# Shaping a minibinder for a DUF6876 protein

The target is a DUF6876 domain-containing protein from Flavobacteriaceae. Its site combines a helical face with neighbouring loops and strands, and the binder is an 85-residue helical miniprotein.

Target sequence: MTGTRYTDGLKFLANTAECYWLITDTSIIAKNLMDRSSFITIDFKRLLVEIQDSTGYEAEIVYGDDNDNILESYRYRVTDFPLDEIRLFFINDTLMLPNEY

Starting binder: RFYKLSERSLRFLRAMLDKVIDSDDEDEATEQLNFFLSIMAMQGLLELLEEELGEEFNDSGKWSEEEYKKIVDAAKKVLDELESQ

Predicted starting complex, target first:
Amino acid sequence: MTGTRYTDGLKFLANTAECYWLITDTSIIAKNLMDRSSFITIDFKRLLVEIQDSTGYEAEIVYGDDNDNILESYRYRVTDFPLDEIRLFFINDTLMLPNEY
Amino acid sequence: RFYKLSERSLRFLRAMLDKVIDSDDEDEATEQLNFFLSIMAMQGLLELLEEELGEEFNDSGKWSEEEYKKIVDAAKKVLDELESQ
Repeated sequence: MTGTRYTDGLKFLANTAECYWLITDTSIIAKNLMDRSSFITIDFKRLLVEIQDSTGYEAEIVYGDDNDNILESYRYRVTDFPLDEIRLFFINDTLMLPNEY
Repeated sequence: RFYKLSERSLRFLRAMLDKVIDSDDEDEATEQLNFFLSIMAMQGLLELLEEELGEEFNDSGKWSEEEYKKIVDAAKKVLDELESQ
């Protein structure tokens, strides 16, 4: 359908974290943003505890271009992703770790 | 410098490192160590790793057996230190 791929680095991450939803969600959203930029940055961050308590959201994923412009952001009420932050790149229909670029 | 990592994040990093150590294949272990180190860098841990190594991190992704062992041992020590605070 979408023709998106992910690298061995994402496979290692997702297998260890058991979090293939992160790959699926970010690939779908980043694919829809490629008409606005050929290079998509994806920044996952767990929100500070104070923010979680006041808003009810646990985490946020921010999608940007290669010029530090924010294209989209989404907040998540619950996530089982174990790290507090991580950055991914989406280029040529492929989701990857930054060291794979 | 003080870095905050949740207990869940530390357990996850340890699990990743364990997969590197348990790898049966030299090329796979090297590739997985590269991925692990990139993820450690994203957590802000490269400075701690370089302190344990006593030198700047070699980011070439190609290590002698001695360099590989030193990096793995340094990563273990960084995680041990973080788990103890």

Every structure and outcome here comes from computation, with nothing measured at the bench. Each step is compared with the parent sequence, the best design up to that point.

## The central helices

What happens with L13W and S38R, where the binder's Leu13 rests on target Leu83 and its Ser38 on target Asn99? Predicted affinity falls sharply. Trp13 still meets Leu83 and Arg38 forms a salt bridge with target Glu100, but binder Ser9 loses contacts with Leu83 and Asp84. The added bulk may displace the first helix.

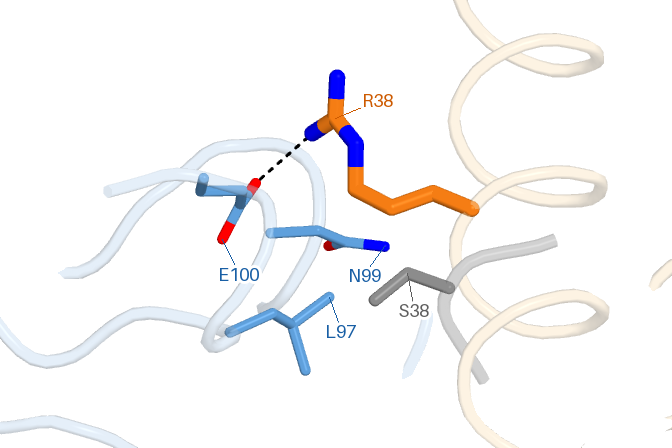
S38R beside target Leu97, Asn99 and Glu100, with the old side chain gray, the new one orange and target residues blue. In every panel, a dashed line is a polar contact in that particular model; the description keeps to bonds found in a majority of the models.

How do F35Y and Q43W fare? Binder Phe35 lies against target Asp8, Gly9, Phe12, Leu97 and Glu100, while Gln43 hydrogen-bonds to the target's Glu85 backbone. The modelled interaction gets much weaker. No reliable pose emerges, so crowding by either larger residue is only a guess.

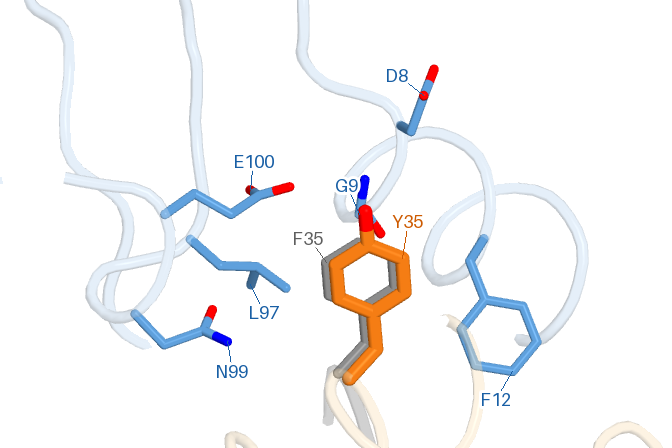
F35Y among target Asp8, Gly9, Phe12, Leu97 and Glu100.

What about M16V and S38H, given that binder Met16 spans target Phe12, Leu13 and Thr16, and Ser38 meets Asn99? Predicted binding is greatly reduced. His38 extends to target Leu97 and Pro98, but Val16 retains only Phe12. Valine may be too short for this surface.

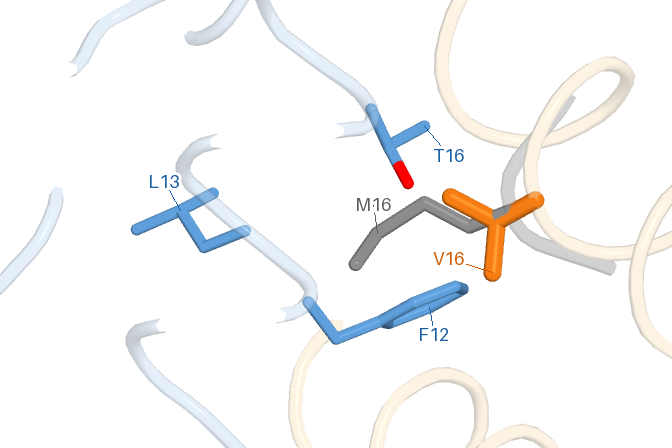
M16V facing target Phe12, Leu13 and Thr16.

Binder Arg8 touches target Pro82 and pairs with Glu58, despite sitting near the positive Arg46; binder Gln32 leans on target Phe12. What follows from R8L and Q32A? Predicted affinity drops steeply, and the binder cannot be placed with confidence. Lost charge pairing or lost packing could be responsible.

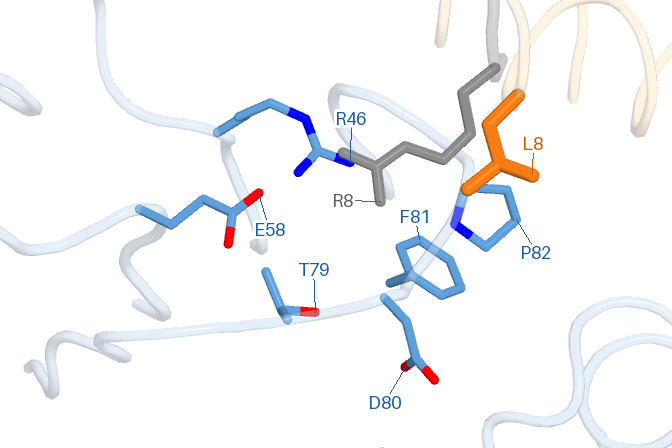
R8L near target Arg46, Glu58 and Pro82.

Where do E31R and F36D lead, when binder Glu31 sits near the like-charged target Asp8 and Phe36 only grazes target Phe12? They are predicted to impair binding severely, and the pose becomes uncertain. Arginine should suit Asp8, but a charge replacing Phe36 might disturb the binder's own packing.

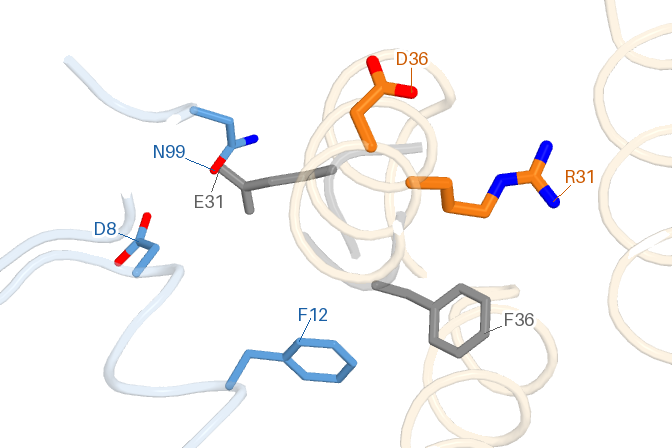
F36D and E31R, laid onto the earlier design's pose, with target Asp8, Phe12 and Asn99.

## Around the target's Pro82 loop

Binder Ser6 hydrogen-bonds to target Asp84, and binder Phe12 nestles among target Leu13, Thr16, Ala17, Pro82 and Leu83. What do S6Q and F12I do? The modelled interaction weakens greatly. Gln6 loses the Asp84 bonds, and Ile12 misses both leucines. Polar anchoring and hydrophobic filling probably suffer together.

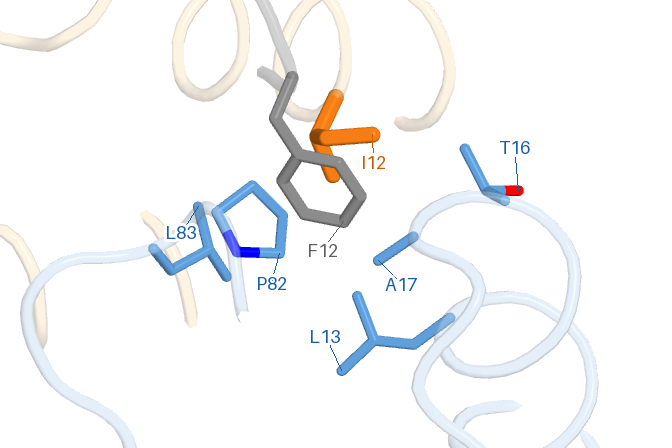
F12I among target Leu13, Thr16, Ala17, Pro82 and Leu83.

What if F12M goes into that same pocket, while S38T replaces the binder serine beside target Asn99? Predicted affinity falls a long way, leaving no trustworthy pose. Flexible methionine may be a poor substitute for a flat ring, though threonine's share is unknown.

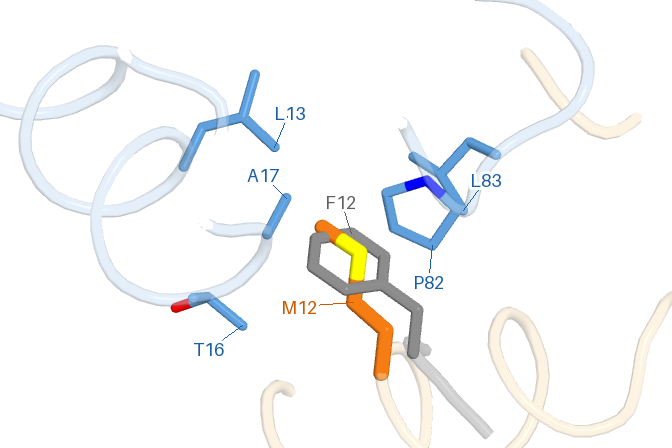
F12M with target Leu13, Thr16, Ala17, Pro82 and Leu83.

And S9Y with Q43K? Binder Ser9 touches target Leu83 and bonds to the backbone of Pro82 and Asp84, as Gln43 does to that of Glu85. Predicted binding is far poorer, with the binder's placement unresolved. Tyrosine may not fit so close to the loop, and lysine may not reproduce the glutamine's bond.

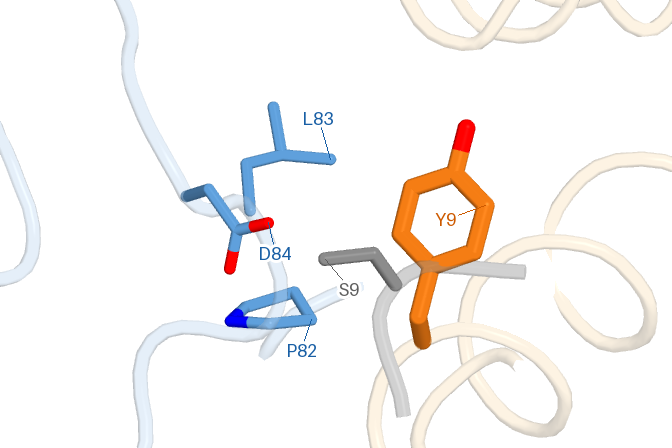
S9Y beside target Pro82, Leu83 and Asp84.

## The rim and the neighbouring strand

Binder Leu5 and Asn34 just brush target Asp84 and Asn99, respectively. What comes of L5T and N34H? Predicted binding is essentially unchanged. The new residues remain equally peripheral, which probably explains the tolerance.

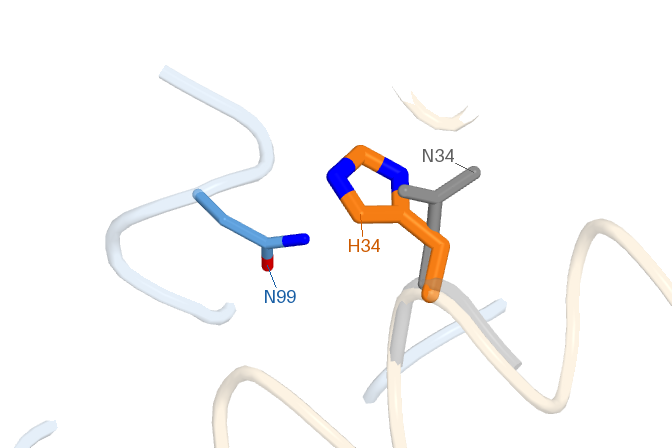
N34H near target Asn99.

How does S38H fare alongside M42E, where binder Ser38 meets target Asn99 and Met42 covers Ile86, Arg87 and Pro98? Predicted affinity holds level. His38 hydrogen-bonds to Asn99, and Glu42 keeps the packing while bonding to Arg87's backbone. Histidine's acceptance here suggests that M16V caused the earlier drop, unless Glu42 is compensating.

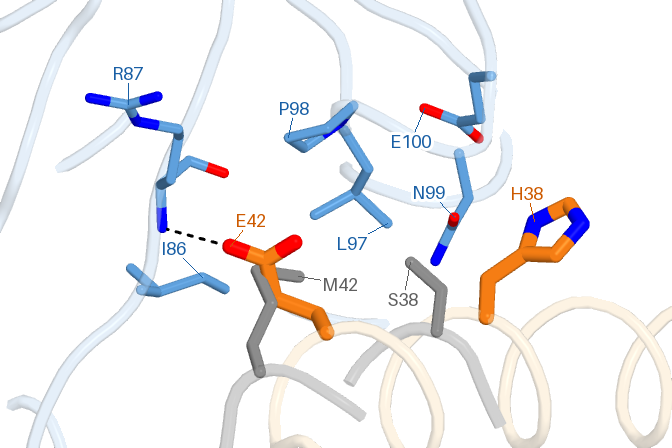
M42E and S38H with target Ile86, Arg87, Pro98 and Asn99.

What do S9T and F12Y bring, at the binder serine bonded to the target's Pro82 loop and the ring lodged between that loop and target Leu13? The modelled interaction gets weaker. Thr9 still bonds to Pro82, and Tyr12 bonds to target Thr16 but loses Leu13. Its hydroxyl may pull the ring from its hydrophobic seat.

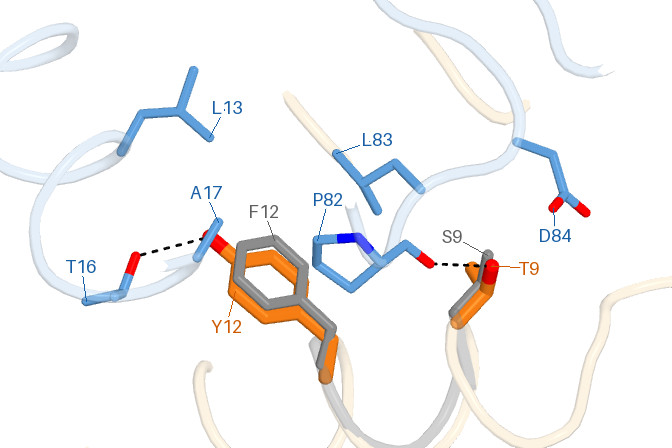
F12Y and S9T with target Leu13, Thr16, Pro82, Leu83 and Asp84.

Binder Ala15 hardly reaches target Thr16, while Met42 lies over Ile86, Arg87 and Pro98. What is the effect of A15K and M42Q? Predicted affinity rises, and this becomes the parent sequence. Lys15 bonds to Thr16's backbone and forms a salt bridge with target Glu18; Gln42 bonds to Arg87's backbone. These polar links plausibly help, though neither swap is tested alone.

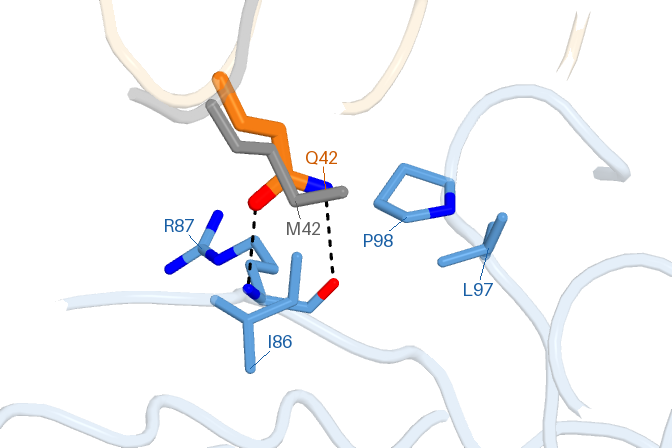
M42Q beside target Ile86, Arg87, Leu97 and Pro98.

What of S6R and K15Q, which replace the binder's serine on target Asp84 and its new lysine on Thr16 and Glu18? Predicted binding stays about the same, so the parent sequence stands. Gln15 gives up the lysine's bonds, while Arg6 pairs with Asp84 and bonds to Pro82's backbone, close to the positive Arg46. Gains and losses may cancel.

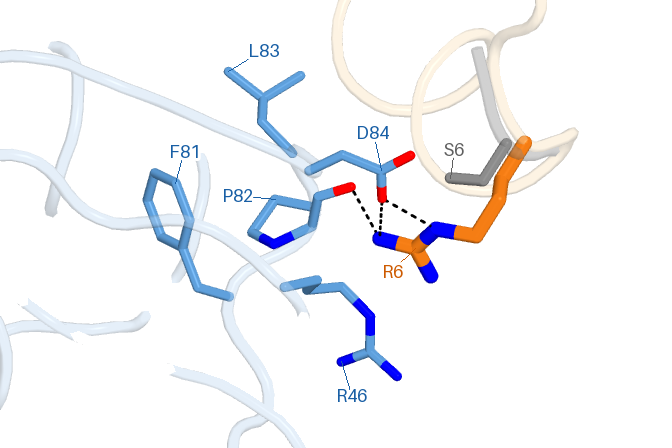
S6R near target Arg46, Pro82 and Asp84.

## The helical face and its surroundings

Binder Phe35 spreads across target Asp8, Gly9, Phe12, Leu97 and Glu100, and Ser38 now hydrogen-bonds to Asn99. What happens with F35T and S38G? The pair is predicted to improve binding and is carried forward. Thr35 keeps only Gly9 and Phe12, and Gly38 scarcely meets Asn99. However, binder Val20 now reaches target Phe12, and Ile39 reaches target Leu13. Smaller side chains may let the helices settle closer.

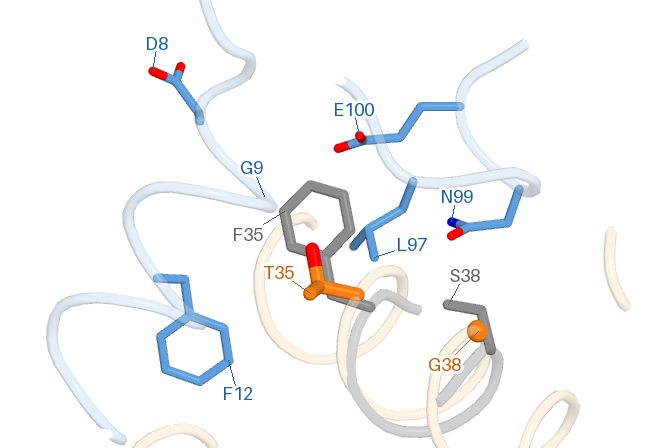
F35T and S38G facing target Gly9, Phe12, Leu97 and Asn99.

What about R1Q and S84A, at binder positions with no lasting target contact? Predicted affinity barely moves. Neither replacement engages the target either, presumably the reason so little changes.

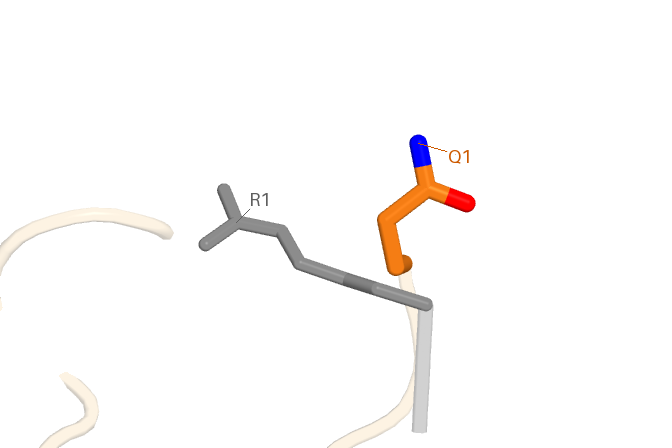
R1Q, with no target residue close enough to draw.

How do V20I and Y68F compare, with binder Val20 on target Phe12 and Tyr68 off the interface? The modelled interaction is about as strong as before. Ile20 keeps the contact and Phe68 makes none, so the extra carbon at position 20 seems to add little.

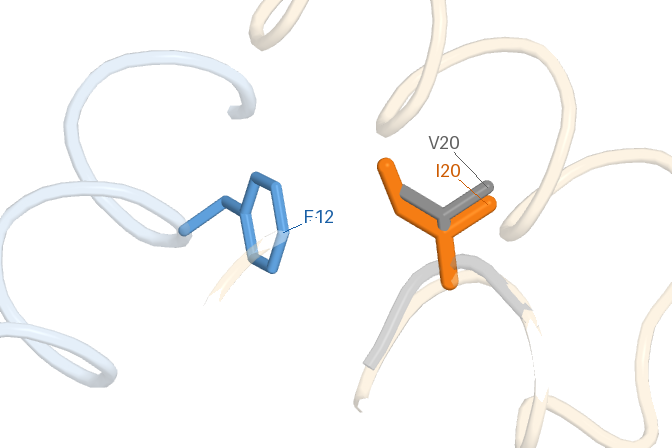
V20I against target Phe12.

Binder Ser9 still holds the target's Pro82 loop, and Gly44 has no steady partner. What do S9T and G44R change? Predicted binding is much the same. Thr9 keeps only the Pro82 bond, and Arg44 skims target Glu85. This tolerance points toward F12Y as the likelier cause of the earlier decline with S9T.

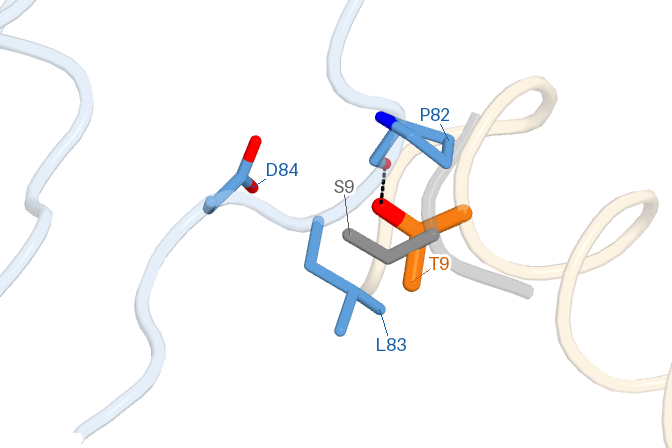
S9T beside target Pro82, Leu83 and Asp84.

And if S9T, at that loop, is paired with V20I, on target Phe12? Predicted affinity is again about level. Ile20 keeps its contact, while Thr9 only brushes the loop. A new salt bridge from binder Arg8 to target Asp84 may compensate.

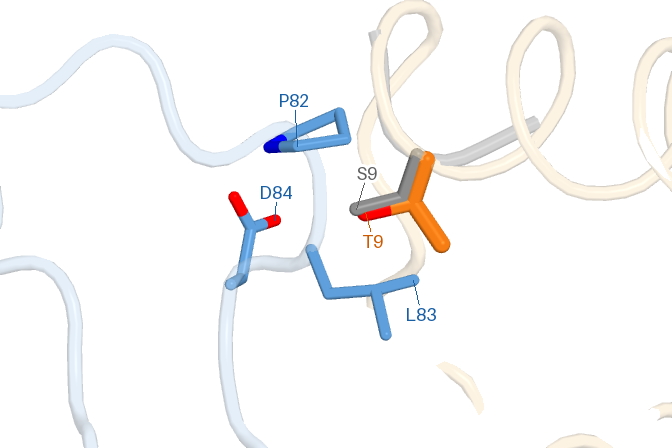
S9T, in the variant carrying V20I, near target Pro82, Leu83 and Asp84.

## What the target wants

The best design carries A15K, F35T, S38G and M42Q. Its predicted binding is far better than the starting binder's, and its interface is modelled with confidence.

Final binder: RFYKLSERSLRFLRKMLDKVIDSDDEDEATEQLNTFLGIMAQQGLLELLEEELGEEFNDSGKWSEEEYKKIVDAAKKVLDELESQ

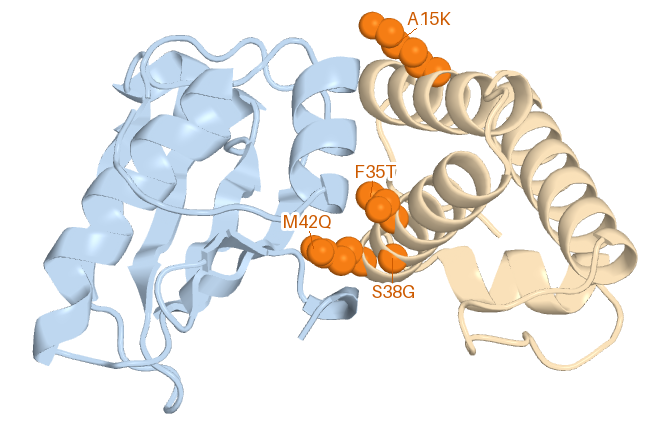
The final complex, with the target pale blue, the binder pale orange and side chains that differ from the start as orange spheres.

The predictions favor a hydrophobic centre: binder Phe12 between the target's helix and Pro82 loop, Leu13 on target Leu83, and Met16, Val20 and Ile39 around target Phe12 and Leu13. Around it they favor polar partners: serine or threonine at binder position 9, Ser6 for Asp84, Lys15 for Glu18, and Gln42 and Gln43 for the target's strand backbone. Small residues at binder positions 35 and 38 are favored as a pair.

Because the swaps come in pairs, the warnings are tentative. The predictions argue against replacing binder Phe12, shortening Met16, putting large rings at positions 9, 13 or 43, making position 36 acidic, or stripping Arg8 and Gln32 together.